# A helical minibinder against a Sphingobacterium DUF3127 protein

The starting design is a 64-residue minibinder with three helices. It lays helix 1, helix 3 and two loops against a surface made largely of strands on its target, a DUF3127 domain-containing protein from Sphingobacterium.

Target: MATTSFKGIVEKTEISNYGEGEKAGKRQSIVVMVPGWTDSYGEKKGPDEKFQIDQFNDNIEKNPITTSDIGRKIDVEVYLKGREFDRNDGGKGYAVGLNIKSFKLGDRLYDAPEVEEDDLPF

Starting design: RNLQDEFMDFFFSLPMLSDKEMEREVEAWIAANADEMSPEDRKYVESQGDGLLFWYRETFGSLN

Predicted starting complex, target first:
Amino acid sequence: MATTSFKGIVEKTEISNYGEGEKAGKRQSIVVMVPGWTDSYGEKKGPDEKFQIDQFNDNIEKNPITTSDIGRKIDVEVYLKGREFDRNDGGKGYAVGLNIKSFKLGDRLYDAPEVEEDDLPF
Amino acid sequence: RNLQDEFMDFFFSLPMLSDKEMEREVEAWIAANADEMSPEDRKYVESQGDGLLFWYRETFGSLN
Repeated sequence: MATTSFKGIVEKTEISNYGEGEKAGKRQSIVVMVPGWTDSYGEKKGPDEKFQIDQFNDNIEKNPITTSDIGRKIDVEVYLKGREFDRNDGGKGYAVGLNIKSFKLGDRLYDAPEVEEDDLPF
Repeated sequence: RNLQDEFMDFFFSLPMLSDKEMEREVEAWIAANADEMSPEDRKYVESQGDGLLFWYRETFGSLN
């Protein structure tokens, strides 16, 4: 079993439905933005990266996170799942998928989305 | 004993398998642990199993 932990900022969350009939359920996809590495002089040394992590069904309510949490720090532990596949050119490819094991929300670094009254239709 | 956590760890401990083999492993685990699962644990495991099998196919299915 492979796991890893990383830190980032909640950038997006979306709940969608999957499947049909009795096997239907809900998927929550969370985008975590990881800022590029910064050296001791404050210079950014790498690009920002964005990772989608998922949780399903009862875990959505057991581990609550909503659009009001966009901009908060997040410490996440993920399961890593790997798969080898055959490429069209005859070589081998290797893929990895991420699935949420646990997370903890921290301080807000960016403002949450809001609706201003002067933007509302009358 | 936390059978919900054990199921999650079990799923992610499986080796590289086809979609059908993953499905069979999930069914086998449920059958092997059926006597120890509460109704709540069984509901959780069956629902999470369906979601994880969907996720596995979505994540890796286009690679076939």

Nothing here is measured: all structures and effects on binding are computed. Each variant is made from the reference, the best design so far, and compared with it.

## The central strands and the K23 loop

The first variant combines F12→V and W55→K. Binder F12, in helix 1, rests on target Y79, K81 and N99, while W55, in helix 3, lies against target D54, F56, K81 and G97 through N99. The variant's predicted affinity falls sharply, and the model cannot place it reliably. Lost aromatic surface and a new positive charge near target K81 are both plausible causes.

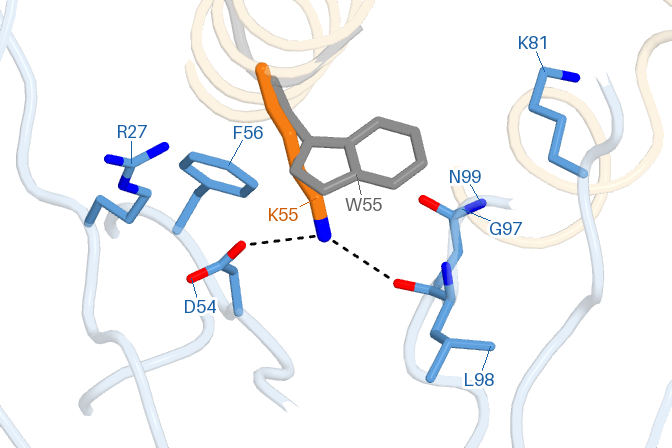
W55→K beside target F56, K81 and N99, with the old side chain gray, the new one orange and target residues blue. Dashes in these pictures mark polar contacts in a single prediction; the discussion ignores those that don't recur across predictions.

D50→Q changes a helix 3 residue that leans on target K23. Per the model, the swap probably does not alter affinity. Q50 keeps that contact, and binder L63 gains one with target R83, to no evident benefit. The starting design remains the reference.

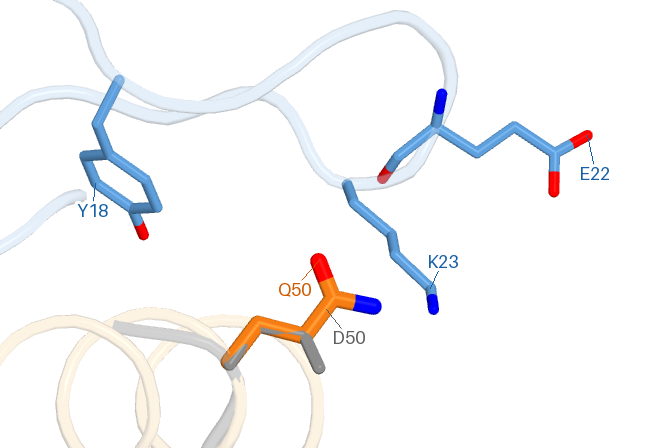
D50→Q with target Y18, E22 and K23.

## Around target K81 and R83

L52→Q and F60→Y both fall in helix 3, where L52 grazes target N99 and F60 covers target K81, G82, R83, A95 and V96. Given these swaps, the variant is expected to fall short of the reference in binding. Q52 meets target F56 and hydrogen-bonds to N99, but Y60 retains only R83, and binder D50 and F54 also lose contacts. The added hydroxyl may fit poorly against the strands, though neither swap is tested alone.

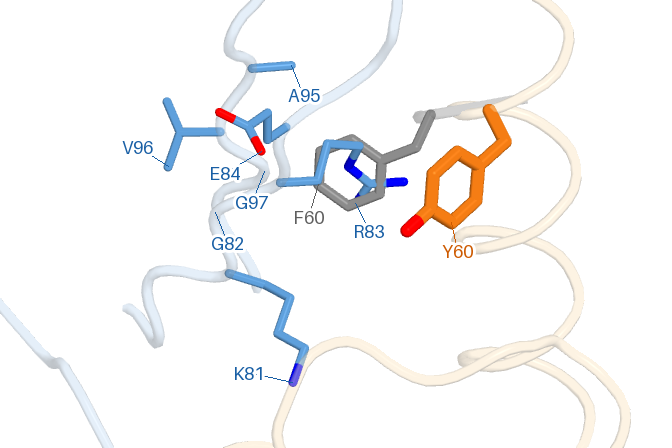
F60→Y with target K81, G82, R83, A95 and V96.

Next come L14→F, F60→W and L63→I. Besides the F60 site, these involve two loop residues: L14, whose backbone hydrogen-bonds to target K81, and L63, which touches target F85. Together they weaken the predicted interaction, leaving no dependable bound arrangement. Tryptophan may be too bulky at position 60, but either loop swap could share the blame.

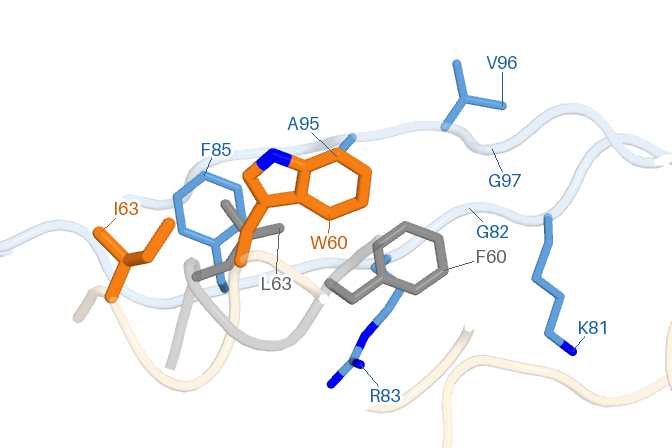
F60→W and L63→I with target K81, R83, F85 and A95.

## The Y79 and Y18 patches

F12→R, L14→F and F54→L alter the ring on target Y79, the loop beside target K81, and a helix 3 ring that sits on target Y18, R27 and F56. According to the prediction, they make the binder far worse at holding the target. Its placement becomes uncertain, perhaps because two rings are gone and arginine brings a like charge toward target K81.

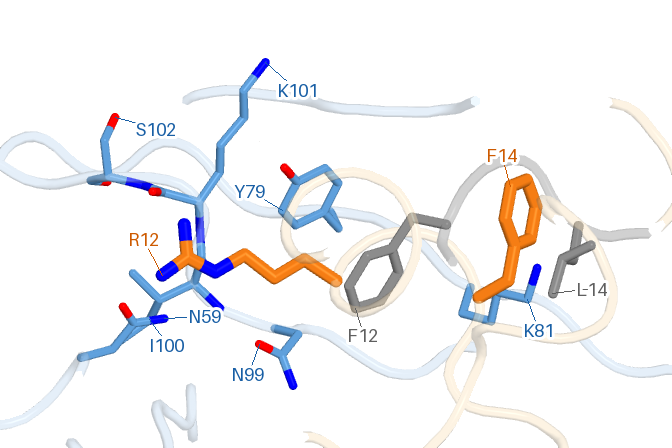
F12→R and L14→F near target Y79, K81 and N99, with the variant overlaid on the reference's pose.

F54→D changes only the ring on target Y18, R27 and F56. Modelled binding after this swap is weaker, and no clear docking emerges. Aspartate could in principle pair with target R27, but apparently cannot replace a broad ring against two aromatic neighbours.

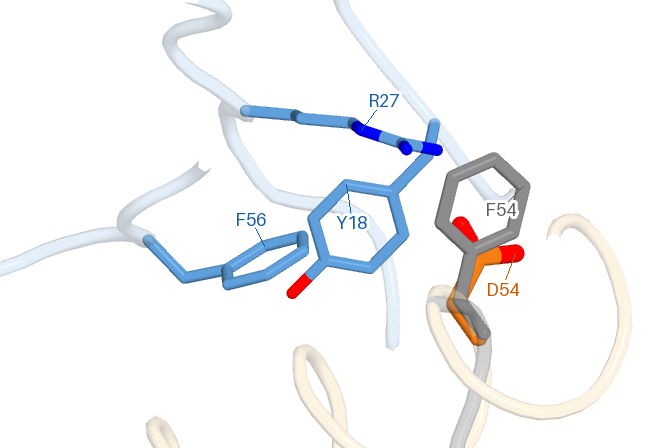
F54→D with target Y18, R27 and F56.

F12→Y adds a hydroxyl to the ring lying on target Y79, K81 and N99. The variant's computed affinity decreases. There is no trustworthy complex to inspect, but the site may lack room or a hydrogen-bond partner for the hydroxyl.

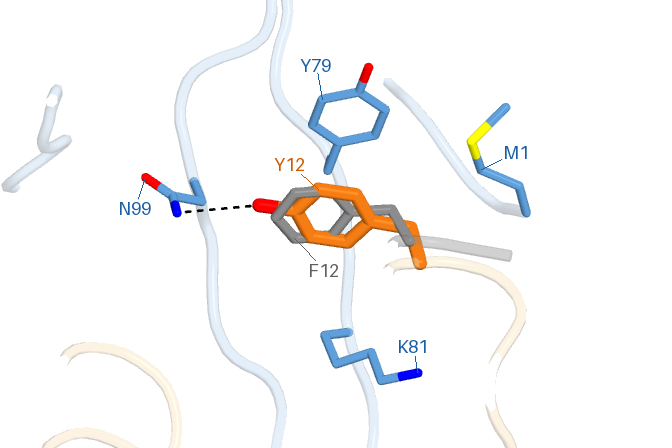
F12→Y with target M1, Y79, K81 and N99.

## Around target K62 and R27

Q4→R is paired with E58→D. Binder Q4, in helix 1, hydrogen-bonds to target K62, and E58, in helix 3, just reaches target R27. Per the model, the pair probably leaves affinity unchanged. Binder D58 forms a salt bridge with target R27, but R4 sits near the like charge of K62, and binder M16, D19 and Q48 each lose a contact. Gains and losses may cancel, and neither swap is kept.

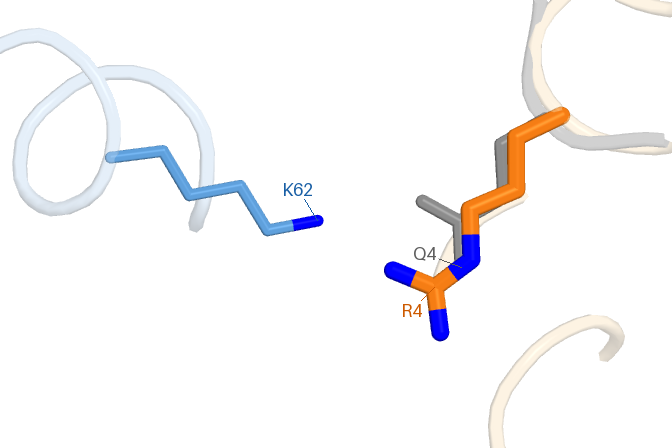
Q4→R with target K62.

F54→W enlarges the ring that meets target Y18, R27 and F56. Given this swap, the variant is expected to surpass the reference in binding, and it becomes the new reference. W54 keeps all three partners, while binder L52 gains contact with target F56 and W55 loses target L98. The larger indole probably covers the same patch more fully.

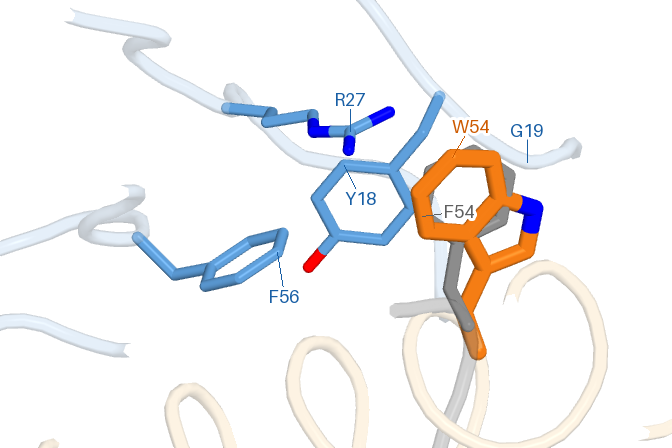
F54→W with target Y18, G19, R27 and F56.

E27→D and W54→F change a helix 2 residue with no lasting target contact and the indole on target Y18, R27 and F56. The main point is that they weaken the modelled interaction, so W54 stays. F54 reaches target Y18 and F56 but misses R27, and the contact changes at binder L52 and W55 reverse. This supports a preference for the larger ring, although E27→D may contribute.

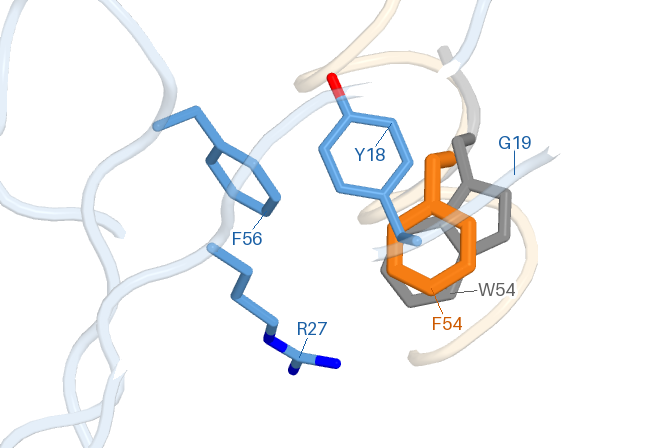
W54→F with target Y18, G19, R27 and F56.

## The binder's loops

L14→E puts an acid where the binder's backbone hydrogen-bonds to target K81. According to the prediction, the binder becomes worse at holding the target. The backbone bond survives, but no salt bridge to K81 appears. Elsewhere, binder E23 loses a salt bridge to target K23, and W55 loses target N99. Leucine may help seat the loop, an indirect role that the contacts cannot establish.

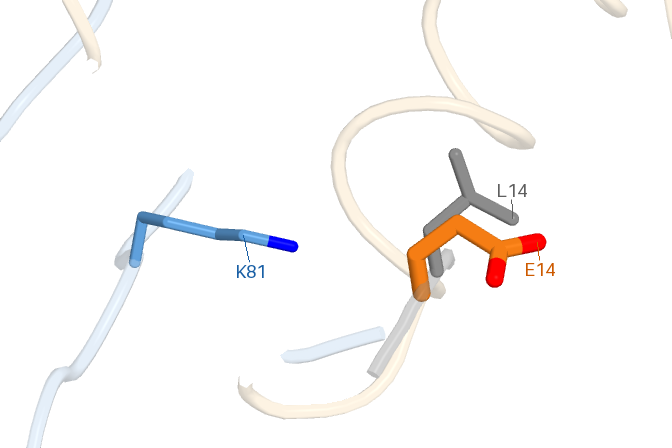
L14→E with target K81.

F12→L, P15→S and L63→P replace the ring on target Y79, K81 and N99, a proline that brushes target K81, and the leucine on target F85. Predicted binding after these swaps is much weaker, with no settled placement. The result fits a need for phenylalanine at position 12, but removing one proline and adding another could also reshape both loops.

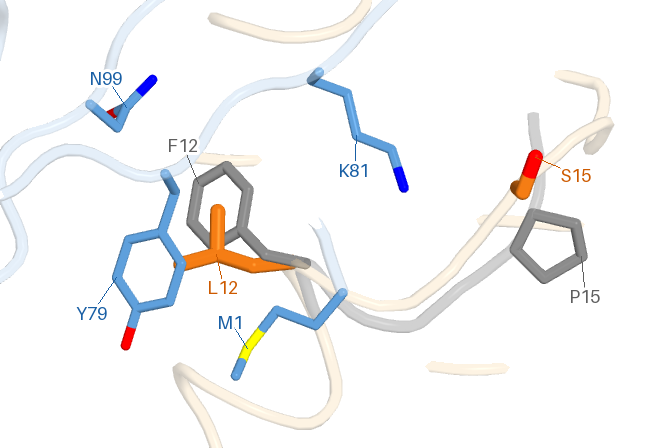
F12→L and P15→S near target Y79, K81 and N99, with the variant overlaid on the reference's pose.

## The polar rim and its surroundings

Y44→H, D50→Q and N64→K come together. In helix 3, Y44 lies against target D58 and N59, hydrogen-bonding to the latter, and D50 touches target K23. The binder's terminal N64 hydrogen-bonds to target R83. The variant's predicted affinity increases, and all three swaps pass into the reference.

Binder H44 and Q48 now hydrogen-bond to target D58, and Q50 bonds to target Y18 and the backbone of K23 and A24. K64 only skims the target, and binder E23 loses its salt bridge. The new hydrogen bonds plausibly explain the gain, but no single swap can be credited: D50→Q alone, in the starting design, makes neither these bonds nor an appreciable difference.

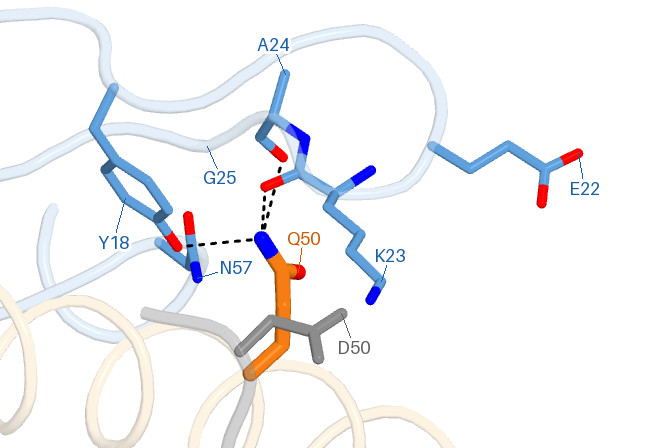
D50→Q with target Y18, K23, A24 and N57.

D5→E lengthens a helix 1 acid that scarcely meets target Y79. Per the model, it probably has no effect on affinity. E5 makes only glancing contact with target Y79 and K101, apparently too little to matter, and D5 stays.

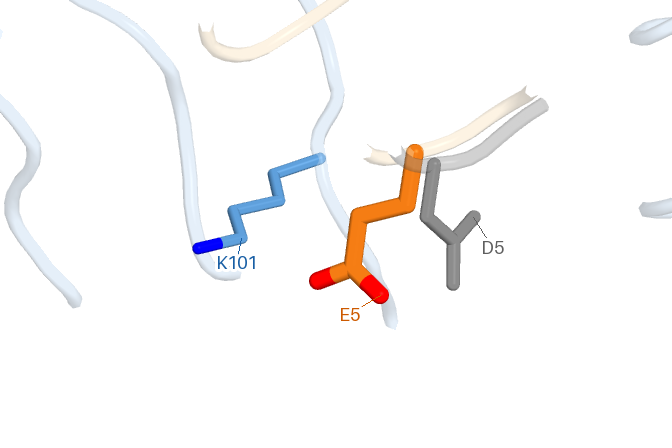
D5→E with target K101.

D19→F and E21→A remove two acids from helix 2, neither in steady contact with the target in the current reference. Given these swaps, the variant is expected to bind better than the reference, and both are carried forward. Neither new residue engages the target, although binder K64 gains hydrogen bonds to target R83 and N88. The contacts offer no direct explanation; a change in overall charge or in the binder's own packing is possible.

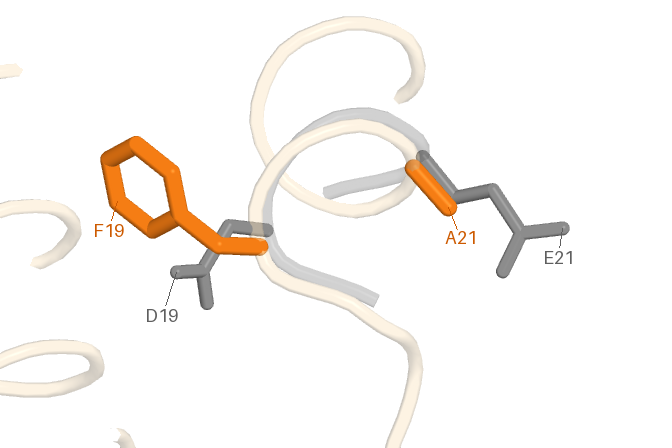
D19→F and E21→A, with no target residue near enough to draw.

H44→W and Q50→N replace the histidine bonded to target D58 and the glutamine bonded to target Y18, K23 and A24. The upshot is a weaker computed interaction, so the reference stands. W44 lies on target D58 and N59 without a hydrogen bond, N50 loses the bond to A24, and binder Q48 loses its bonds to D58 and N59. New contacts from binder Q48 to target F56 and from G51 to target Y18 seem not to compensate for the thinner polar network.

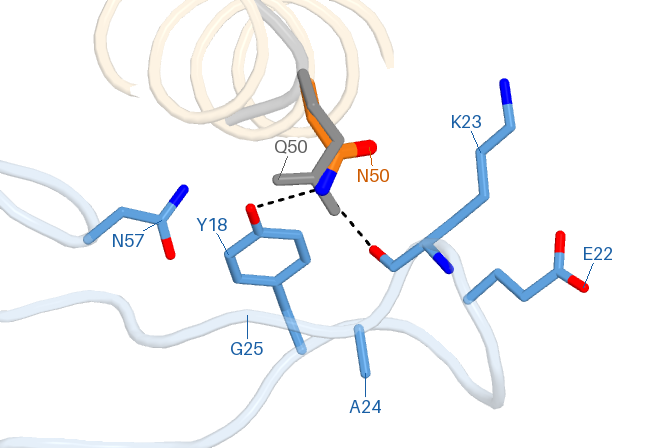
Q50→N with target Y18, K23, A24 and N57.

## What the target asks of a binder

The best design carries D19→F, E21→A, Y44→H, D50→Q, F54→W and N64→K. It is predicted to bind far better than the start, through a confidently modelled interface.

Final design: RNLQDEFMDFFFSLPMLSFKAMEREVEAWIAANADEMSPEDRKHVESQGQGLLWWYRETFGSLK

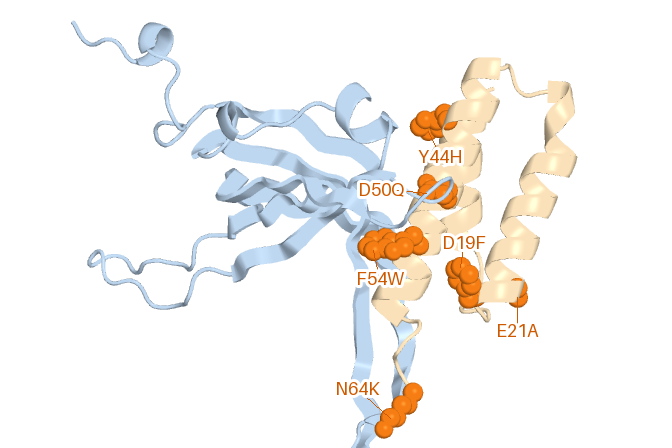
The final complex, with the target pale blue, the binder pale orange and side chains that differ from the start as orange spheres.

The predictions favor an aromatic core: binder F12 on target Y79, K81 and N99; W54 on target Y18, R27 and F56; W55 on target F56, K81, G97 and N99; and F60 on target K81 through R83 and A95. Single swaps support phenylalanine over tyrosine at 12 and tryptophan over phenylalanine at 54. The case for W55 and F60 rests on their contacts and on combined swaps.

At the rim, the predictions favor hydrogen-bonding side chains of suitable reach, with binder H44 and Q48 facing target D58 and Q50 facing target Y18 and the K23 loop. They also favor F19 with A21, for unclear reasons. They argue against acids at binder positions 14 and 54, even with basic target residues nearby, and against combinations that strip the core of its rings or trade the rim's hydrogen bonds for bulk.